A glutamate on one of the target's strands is the landmark of this site, hydrogen-bonding to the backbone of the starting nanobody's first binding loop, CDR1. Beside it lies a hydrophobic patch of leucine, isoleucine and aromatic side chains. The target is a peptidyl-prolyl cis-trans isomerase from Electrothrix.

Target sequence: MKIVDGKTVIIDYTLSLKNGDVIETTTDDEPVTYIQGTGEIIDGLEQAVAGLEKGTKKDIILPINQAFGAHDPEALLEIPKTDLPPDSLVPETLIHANGPKGQTINGKVMEVKESTVLVDFNHPLAGQELYCAVHIVDVQ

Starting nanobody: QVQLVESGGGLVQPRGSLRLSCAASGFGFGLSDTSWYRQAPGKEREMVSTIVAYTNATNYSDSVKGRFTISRDNAKNTVYLHMNSLKPEDTAVYYCNAEFQRRSPWGQGTQVTVSS

Predicted structure:
């Protein structure tokens, strides 16, 4: 049985960066189950496992455009210092904000200027290739 | 489907301690910012603490800073909230939330009650 949209897929995987840092990995006792074609996993990984069968092991490289995308300069925003807590006015500090739809938005302080702070709201892994060693445990 | 299960709530005396757990299953929990929120009766849900994807940088609301500590155990796909020096105003239902690829699952919540 091949992986096609609508199939239940059970995988073991290790997701890492090019430098070898492990982002997340499954354990032998807790493989991940998802439904192909529903966006439950990274789009590039979903594409790369399409058509594979139970028992397949594959090493997948996800280029930037198939992972979290390029670093977006439009997500760097200048925020008035008066809108921020005083203890956040240091580079590398995390700023928490509520987005327009009530979601949590986190930014990293990049530069403290005279009256503003430059904050980067990109995903921490934007601009990174991802590496995934995957094992197709089952297809149902 | 990503699922989140909170646990560890209960009744505690003032200045007591509790540890809440947010256990995750499914893909991408380590790729998500994970936050604890709380909601007291008649109030809006408010952010308590966040731990950022991959970097594990942390943030705390002013009301809990210095008393609460958030942490993540990658081996268990679990985020903890260590609550110390608890006060009656900390009484609330506590929820964890993870954001991944425009999906933002919530658990059912766990009740924390600090007696007066």
């Amino acid at each position: 049985m091949k992986i096609v949209d609508g199939k239940t897929v059970i995988i073991d995987y290790t997701l890492s960066l090019k430098n070898g840092d492990v982002i997340e990995t499954t354990t032998d006792d807790e493989p991940v189950t998802y439904i192909q074609g529903t966006g439950e996993i990274i789009d590039g990984l979903e594409q790369a496992v399409a058509g594979l069968e139970k028992g397949t092991k594959k090493d997948i490289i996800l280029p930037i455009n198939q992972a979290f995308g390029a670093h977006d300069p439009e997500a760097l925003l200048e925020i008035p210092k008066t809108d921020l807590p005083p203890d956040s006015l240091v580079p590398e500090t995390l700023i928490h904000a509520n987005g327009p739809k009530g979601q949590t938005i986190n930014g990293k302080v990049m530069e403290v200027k005279e009256s503003t702070v430059l904050v980067d709201f990109n995903h921490p892994l934007a601009g990174q290739e991802l590496y995934c060693a995957v094992h197709i445990v089952d297809v149902q | 489907q990503v699922q989140l299960v909170e646990s560890g709530g209960g009744l505690v005396q003032p200045r007591g301690s509790l540890r809440l757990s947010c256990a995750a299953s499914g893909f991408g929990f380590g790729l998500s910012d994970t936050s604890w929120y709380r909601q007291a009766p008649g109030k809006e849900r408010e952010m308590v603490s966040t731990i950022v994807a991959y970097t594990n940088a942390t943030n705390y609301s002013d009301s809990v800073k210095g008393r609460f500590t958030i942490s993540r155990d990658n081996a268990k796909n679990t985020v903890y909230l260590h609550m110390n020096s608890l006060k009656p105003e900390d009484t609330a239902v506590y929820y964890c939330n993870a954001e991944f690829q425009r999906r933002s699952p919530w658990g059912q919540g766990t009740q924390v009650t600090v007696s007066s």

Every structure and effect described here comes from computer prediction, not measurement. Residues are numbered sequentially along each chain, not by an antibody scheme. Each step edits the binder, starting from the best design so far, and edits are dropped unless said to be kept.

Problem: Binder L31 in CDR1 rests against target L15, I23, I42 and F68, while its backbone hydrogen-bonds to target H123. What does L31T do?

Solution: The variant is expected to be a much weaker binder, and it cannot be placed reliably on the target. With no other change, the smaller, more polar threonine probably leaves the hydrophobic patch underfilled.

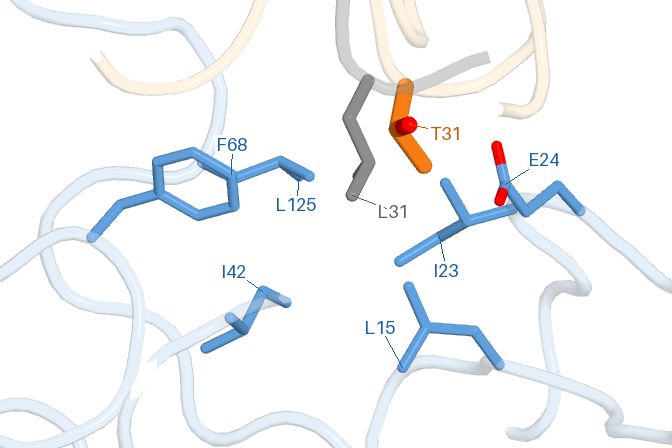
L31T is overlaid on the earlier pose, with the old side chain gray, the new one orange, and target residues including L15, I23 and F68 blue. Here and below, any dashes link polar atoms that lie close in one sampled model; the text goes by what most predictions agree on, which may be fewer bonds.

Problem: Binder R103 in CDR3 only grazes target G39 and E40. How does R103F fare?

Solution: It is expected to hurt, and the binding pose becomes uncertain. Such light contacts explain little, though arginine may suit the acidic neighborhood better than phenylalanine.

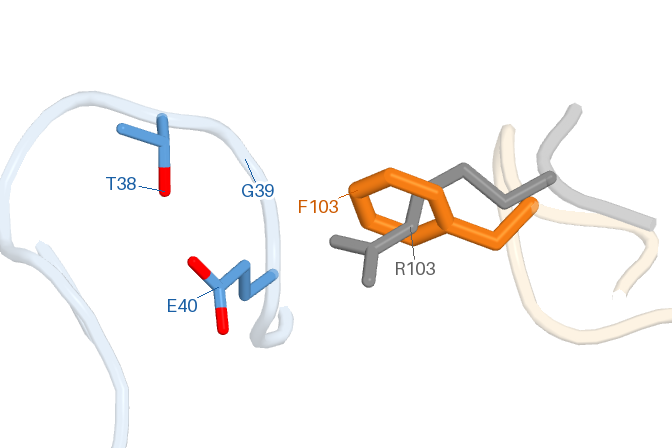
R103F is overlaid on the earlier pose beside target T38, G39 and E40.

Problem: Binder F29 hydrogen-bonds through its backbone to target E24. In CDR2, V52 and N59 touch target L94, while Y54 covers target L17, I23 and L125 and hydrogen-bonds to D21. What follows from F29K, V52F, Y54D and N59V together?

Solution: A much weaker binder is expected, with no dependable pose. Putting aspartate against hydrophobic residues is a plausible cost, but this step isolates no edit.

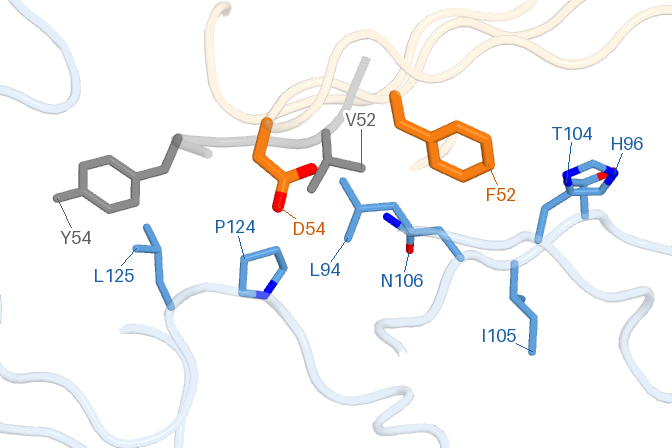
V52F and Y54D are shown with target L94, N106, P124 and L125.

Problem: Binder N59 in CDR2 lies against target L94. What happens with N59D alone?

Solution: The edit is expected to help and is kept. D59 still touches target L94 and adds a hydrogen bond to target H96, whose ring is probably a good partner for a carboxylate. Elsewhere, binder Y37 gains a hydrogen bond to the backbone of target T104, binder T50 gains one to target N106, and binder A57 meets target L94.

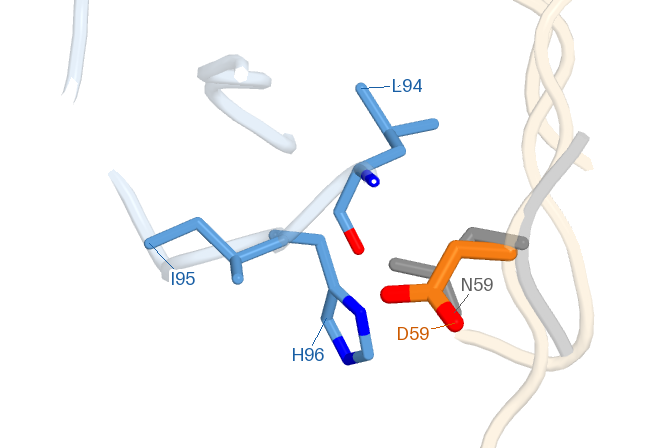
N59D is shown with target L94, I95 and H96.

Problem: Binder L31 fills the hydrophobic patch, T50 contacts target T104 and N106, Y54 contacts target L17, D21, I23 and L125, and binder A57 touches target L94. What do L31Y, T50Y, Y54Q and A57G do?

Solution: Together they are expected to hurt badly, leaving the pose unresolved. The new tyrosines may crowd the interface while glutamine gives up aromatic packing, but their effects cannot be separated.

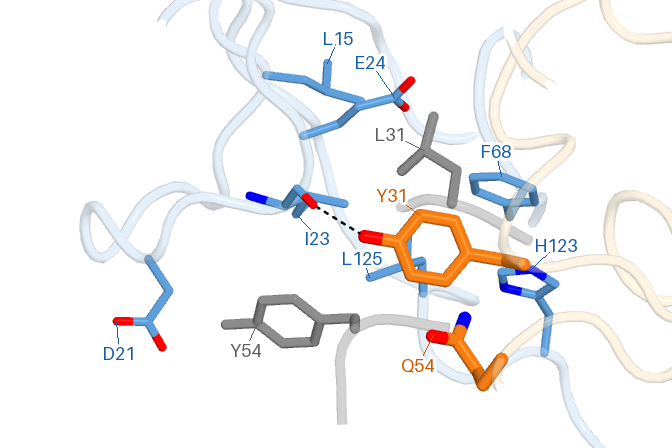
L31Y and Y54Q appear with target D21, I23, F68 and L125.

Problem: This step combines G26L, D33A, S35N and D59E. Binder G26 brushes target Y13 and V32, and binder S35 brushes target T104. Binder D33 and D59 hydrogen-bond to target N106 and H96, respectively. What is the effect?

Solution: The design is expected to be a far weaker binder. No trustworthy pose emerges; removing one hydrogen-bonding aspartate and lengthening the other could disturb the polar contacts along the target's strands.

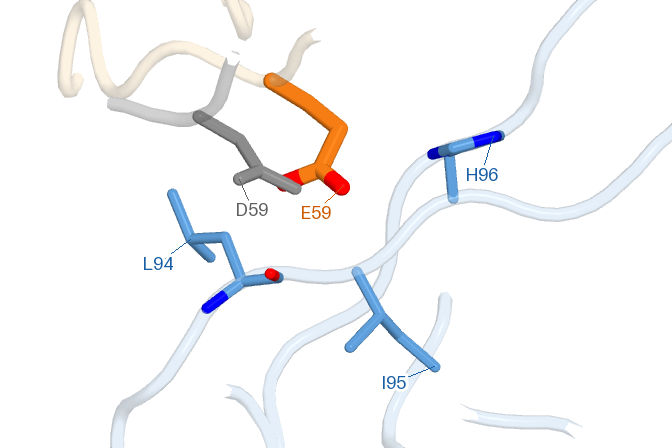
D59E appears beside target L94, I95 and H96.

Problem: The backbones of binder G28 and G30 hydrogen-bond to target E24, binder D33 bonds to target N106, and binder V52 touches target L94, N106 and P124. How do G28Y, G30A, D33H and V52A fare?

Solution: The set is expected to hurt greatly, and its contacts cannot be read reliably. Tyrosine may distort the loop at target E24, and alanine offers less packing surface than valine.

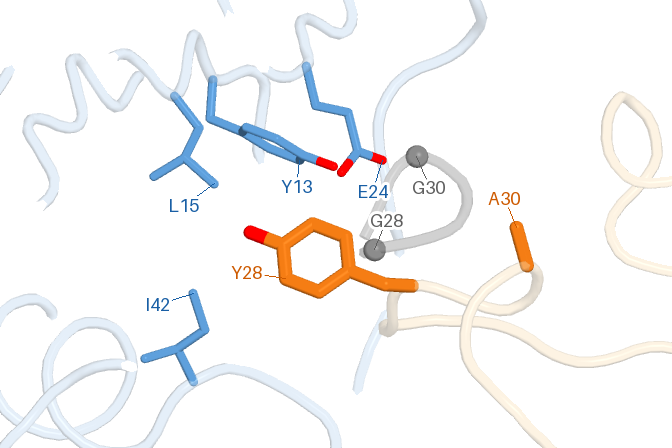
G28Y and G30A are drawn with target Y13, L15, E24 and I42.

Problem: Binder G28, F29 and G30 present their backbone to target E24, next to binder L31 in the hydrophobic patch. What comes of G28V, F29L, G30L and L31F?

Solution: Expect a much weaker binder, without a settled pose. Hydrophobic character alone seems insufficient, perhaps because this combination changes the loop's shape.

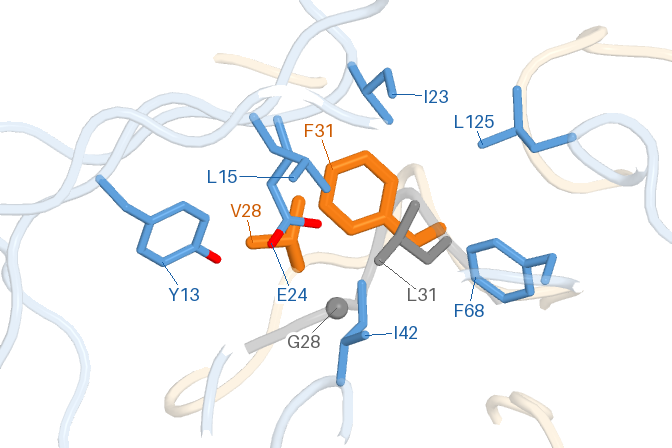
L31F and G28V are overlaid on the earlier pose near target Y13, I23, E24 and F68.

Problem: Binder F27 nestles among target Y13, I41, I42 and L45, and binder L31 occupies the adjoining patch. Binder T55 touches target P124, and binder D59 bonds to target H96. What do F27H, L31M, T55Q and D59E do?

Solution: They are expected to hurt severely, and no clear placement is found. The more polar histidine may suit its hydrophobic surroundings poorly, though any of the edits could contribute.

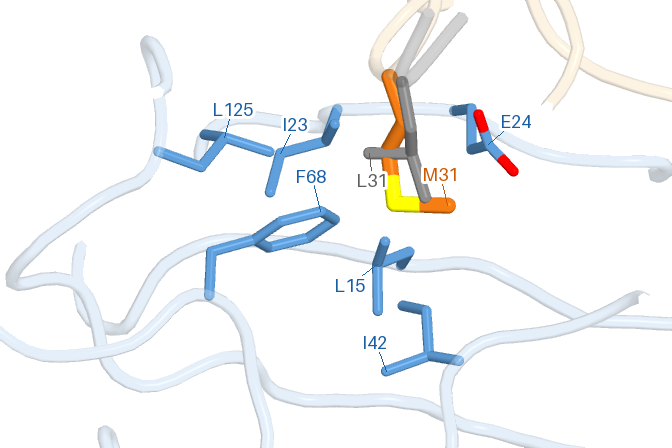
L31M is drawn among target L15, I23, I42 and F68.

Problem: Binder G28 and F29 make backbone hydrogen bonds to target E24. In CDR3, F100 touches target I41 and R103 bonds to the backbone of target T38. What about G28R, F29G, F100K and R103Y?

Solution: A far weaker binder is expected. The pose is uncertain, but altered CDR1 flexibility and a charge beside target I41 are possible causes.

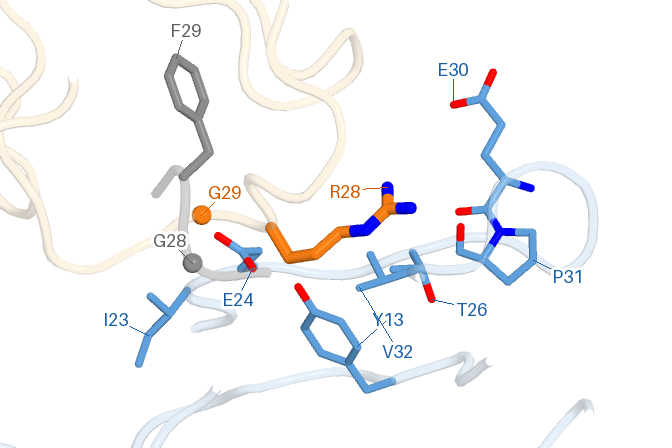
G28R and F29G are overlaid on the earlier pose near target Y13, E24 and V32.

Problem: Binder S35, at the end of CDR1, scarcely reaches target T104. What does S35L do?

Solution: It is expected to give a stronger binder and joins N59D in the best design so far. L35 now packs against target T104, so the longer side chain probably fills a gap that serine leaves open.

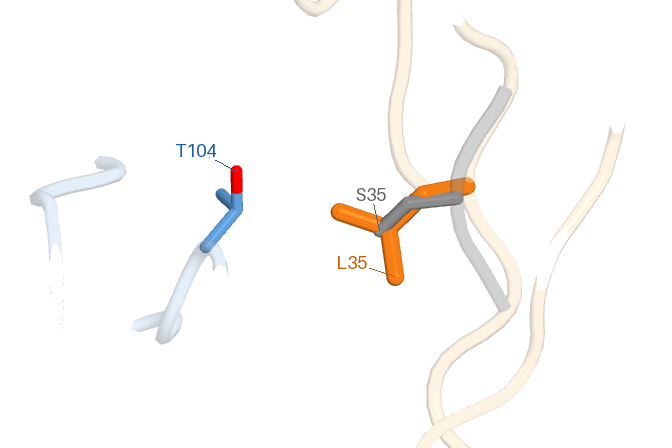
S35L is shown beside target T104.

Problem: Binder F29 and G30 bond through their backbones to target E24, binder F100 now lies against target I42, and binder R102 skims target G39. How do F29M, G30N, F100Y and R102L fare?

Solution: This combination is expected to hurt a great deal and yields no reliable pose. With CDR1 and CDR3 changed together, the cause stays open.

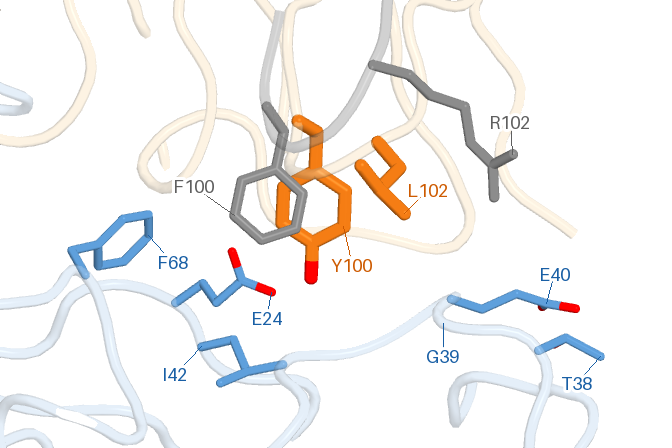
R102L and F100Y are overlaid on the earlier pose near target G39, E40, I42 and F68.

Problem: Binder L31 still contacts target L15, I23, I42, F68 and H123. What does L31T do with N59D and S35L in place?

Solution: Again the variant is expected to be a much weaker binder, with an unresolved pose. Gains along the target's strands apparently cannot replace lost packing in the hydrophobic patch.

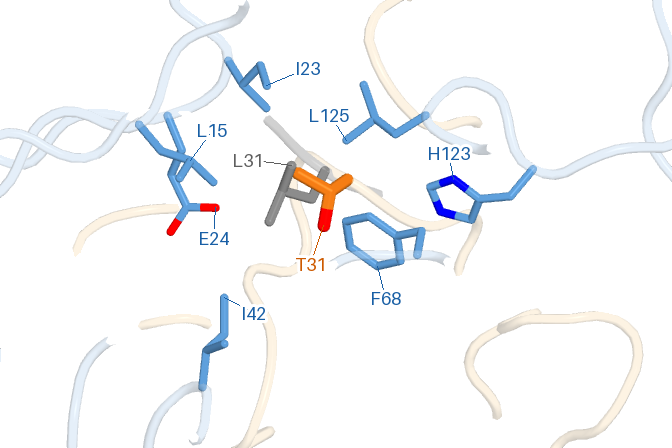
L31T appears with target L15, I23, F68 and H123.

Problem: Binder F29 contacts target E24 through a backbone hydrogen bond. What is the effect of F29I?

Solution: The edit is expected to hurt sharply, and no placement can be trusted. The contacts do not explain this, since isoleucine has the same backbone atoms. Phenylalanine may support the loop's shape in a way that a beta-branched side chain cannot.

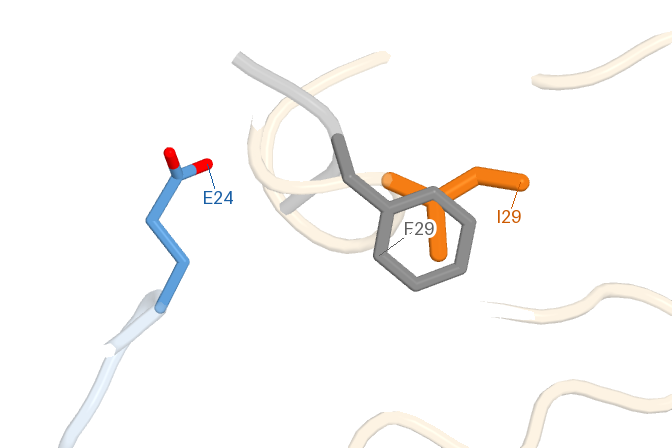
F29I is overlaid on the earlier pose beside target E24.

Problem: Binder L31 sits between target L15, I23, I42 and F68. What happens with L31F?

Solution: The expected result is a much weaker binder with no well-defined pose. The rigid ring is probably too bulky or the wrong shape, so fit seems to matter here as well as hydrophobicity.

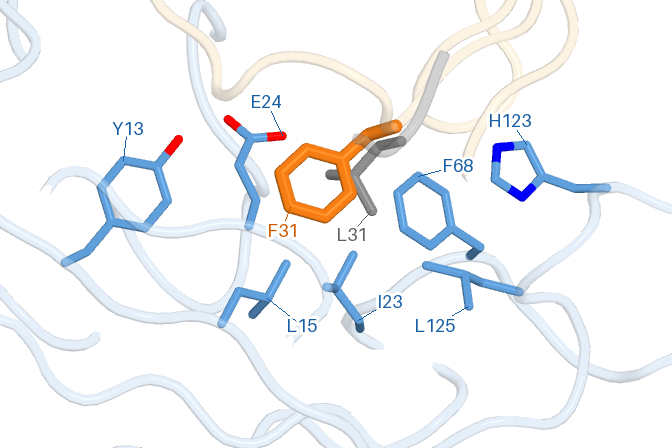
L31F is drawn with target Y13, L15, I23 and F68.

Problem: Binder D59 touches target L94 and hydrogen-bonds to target H96. What does the reversal D59N do?

Solution: It is expected to hurt. N59 retains both contacts and even bonds to the backbone of target L94, although binder A57 loses its contact with that residue. Hydrogen bonding alone therefore does not explain the preference for aspartate; its charge may matter.

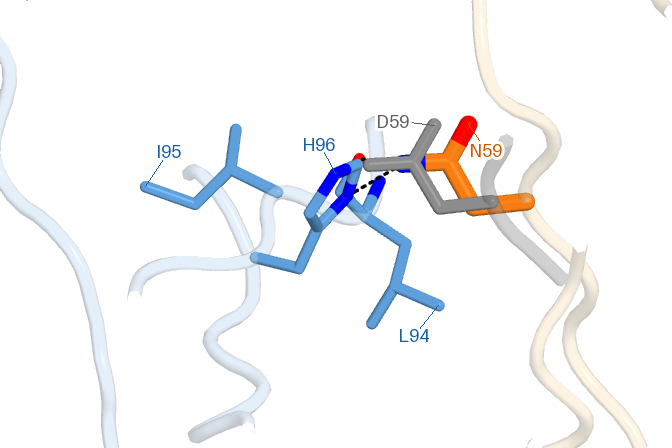
D59N is shown with target L94, I95 and H96.

Problem: Binder G30 bonds through its backbone to target E24, binder L31 fills the hydrophobic patch, T34 has no steady target contact, and binder A57 touches target L94. What follows from G30V, L31T, T34Y and A57G?

Solution: This design is expected to be a stronger binder, and all four edits are kept. V30 retains the backbone bond and packs against target I23 and E24. Binder T31 touches target F68 and makes backbone bonds to target E24 and H123. Y34 has no steady target contact, and G57 only grazes target L94. Binder Q1 gains a backbone bond to target T33, and binder R103 engages target T38 and E40.

L31T alone is expected to hurt badly, so context matters. Valine may supply packing that the smaller threonine gives up, but no variant isolates this.

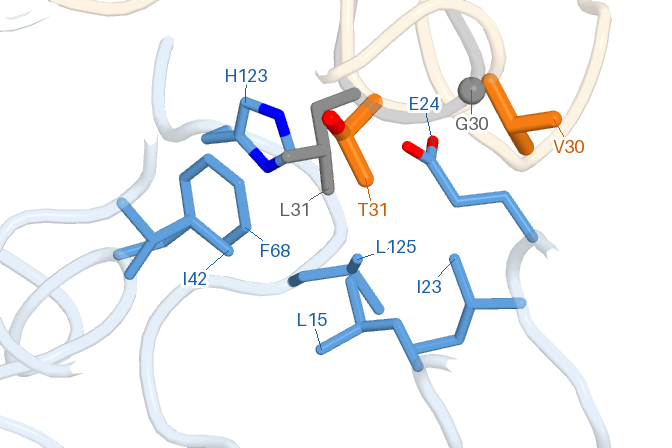
L31T and G30V appear with target I23, E24, F68 and H123.

Problem: Binder G26 brushes target V32, and binder V30 contacts target I23 and E24. In CDR3, F100 rests on target I41 and F68, while R103 engages target T38 and E40. What do G26A, V30G, F100L and R103L do?

Solution: They are expected to hurt greatly, and the pose is no longer dependable. Restoring glycine next to binder T31 recreates the pairing that fares poorly in earlier steps, although the CDR3 edits may also contribute.

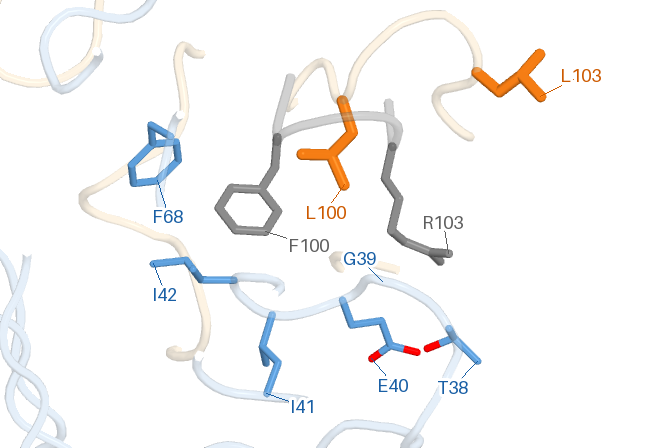
F100L and R103L are overlaid on the earlier pose near target T38, E40, I41 and F68.

The best design overall carries G30V, L31T, T34Y, S35L, A57G and N59D. Its interface is confidently modelled, and it is expected to be a much stronger binder than the start.

Final design: QVQLVESGGGLVQPRGSLRLSCAASGFGFVTSDYLWYRQAPGKEREMVSTIVAYTNGTDYSDSVKGRFTISRDNAKNTVYLHMNSLKPEDTAVYYCNAEFQRRSPWGQGTQVTVSS

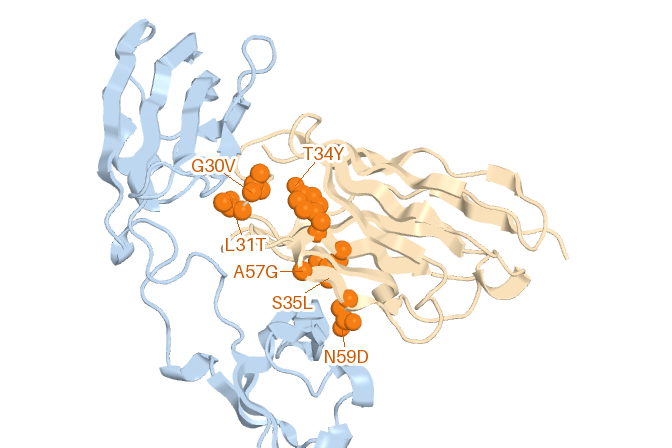
The final complex shows the target in pale blue and the binder in pale orange, with side chains that differ from the start as orange spheres.

The predictions favor a CDR1 that offers its backbone to target E24 and fits closely into the hydrophobic patch. That means keeping phenylalanine at binder position 29, and either leucine at 31 or threonine accompanied by V30, Y34 and G57. Along the target's strands, they favor leucine at binder position 35 against target T104 and aspartate at 59 beside target H96.

The modelled interface also uses aromatic binder residues: F27 against target Y13, I41, I42 and L45, Y54 against target I23 and L125, and F100 against target I41 and F68. Binder D33 and T50 hydrogen-bond to target N106, and binder K65 and R102 form salt bridges with target D87 and D43. None of these is edited alone, so their importance is inferred from contacts.

The predictions argue against phenylalanine or an unaccompanied threonine at binder position 31, isoleucine at 29, and phenylalanine in place of the arginine at 103. They also disfavor most combinations that replace several established contacts at once.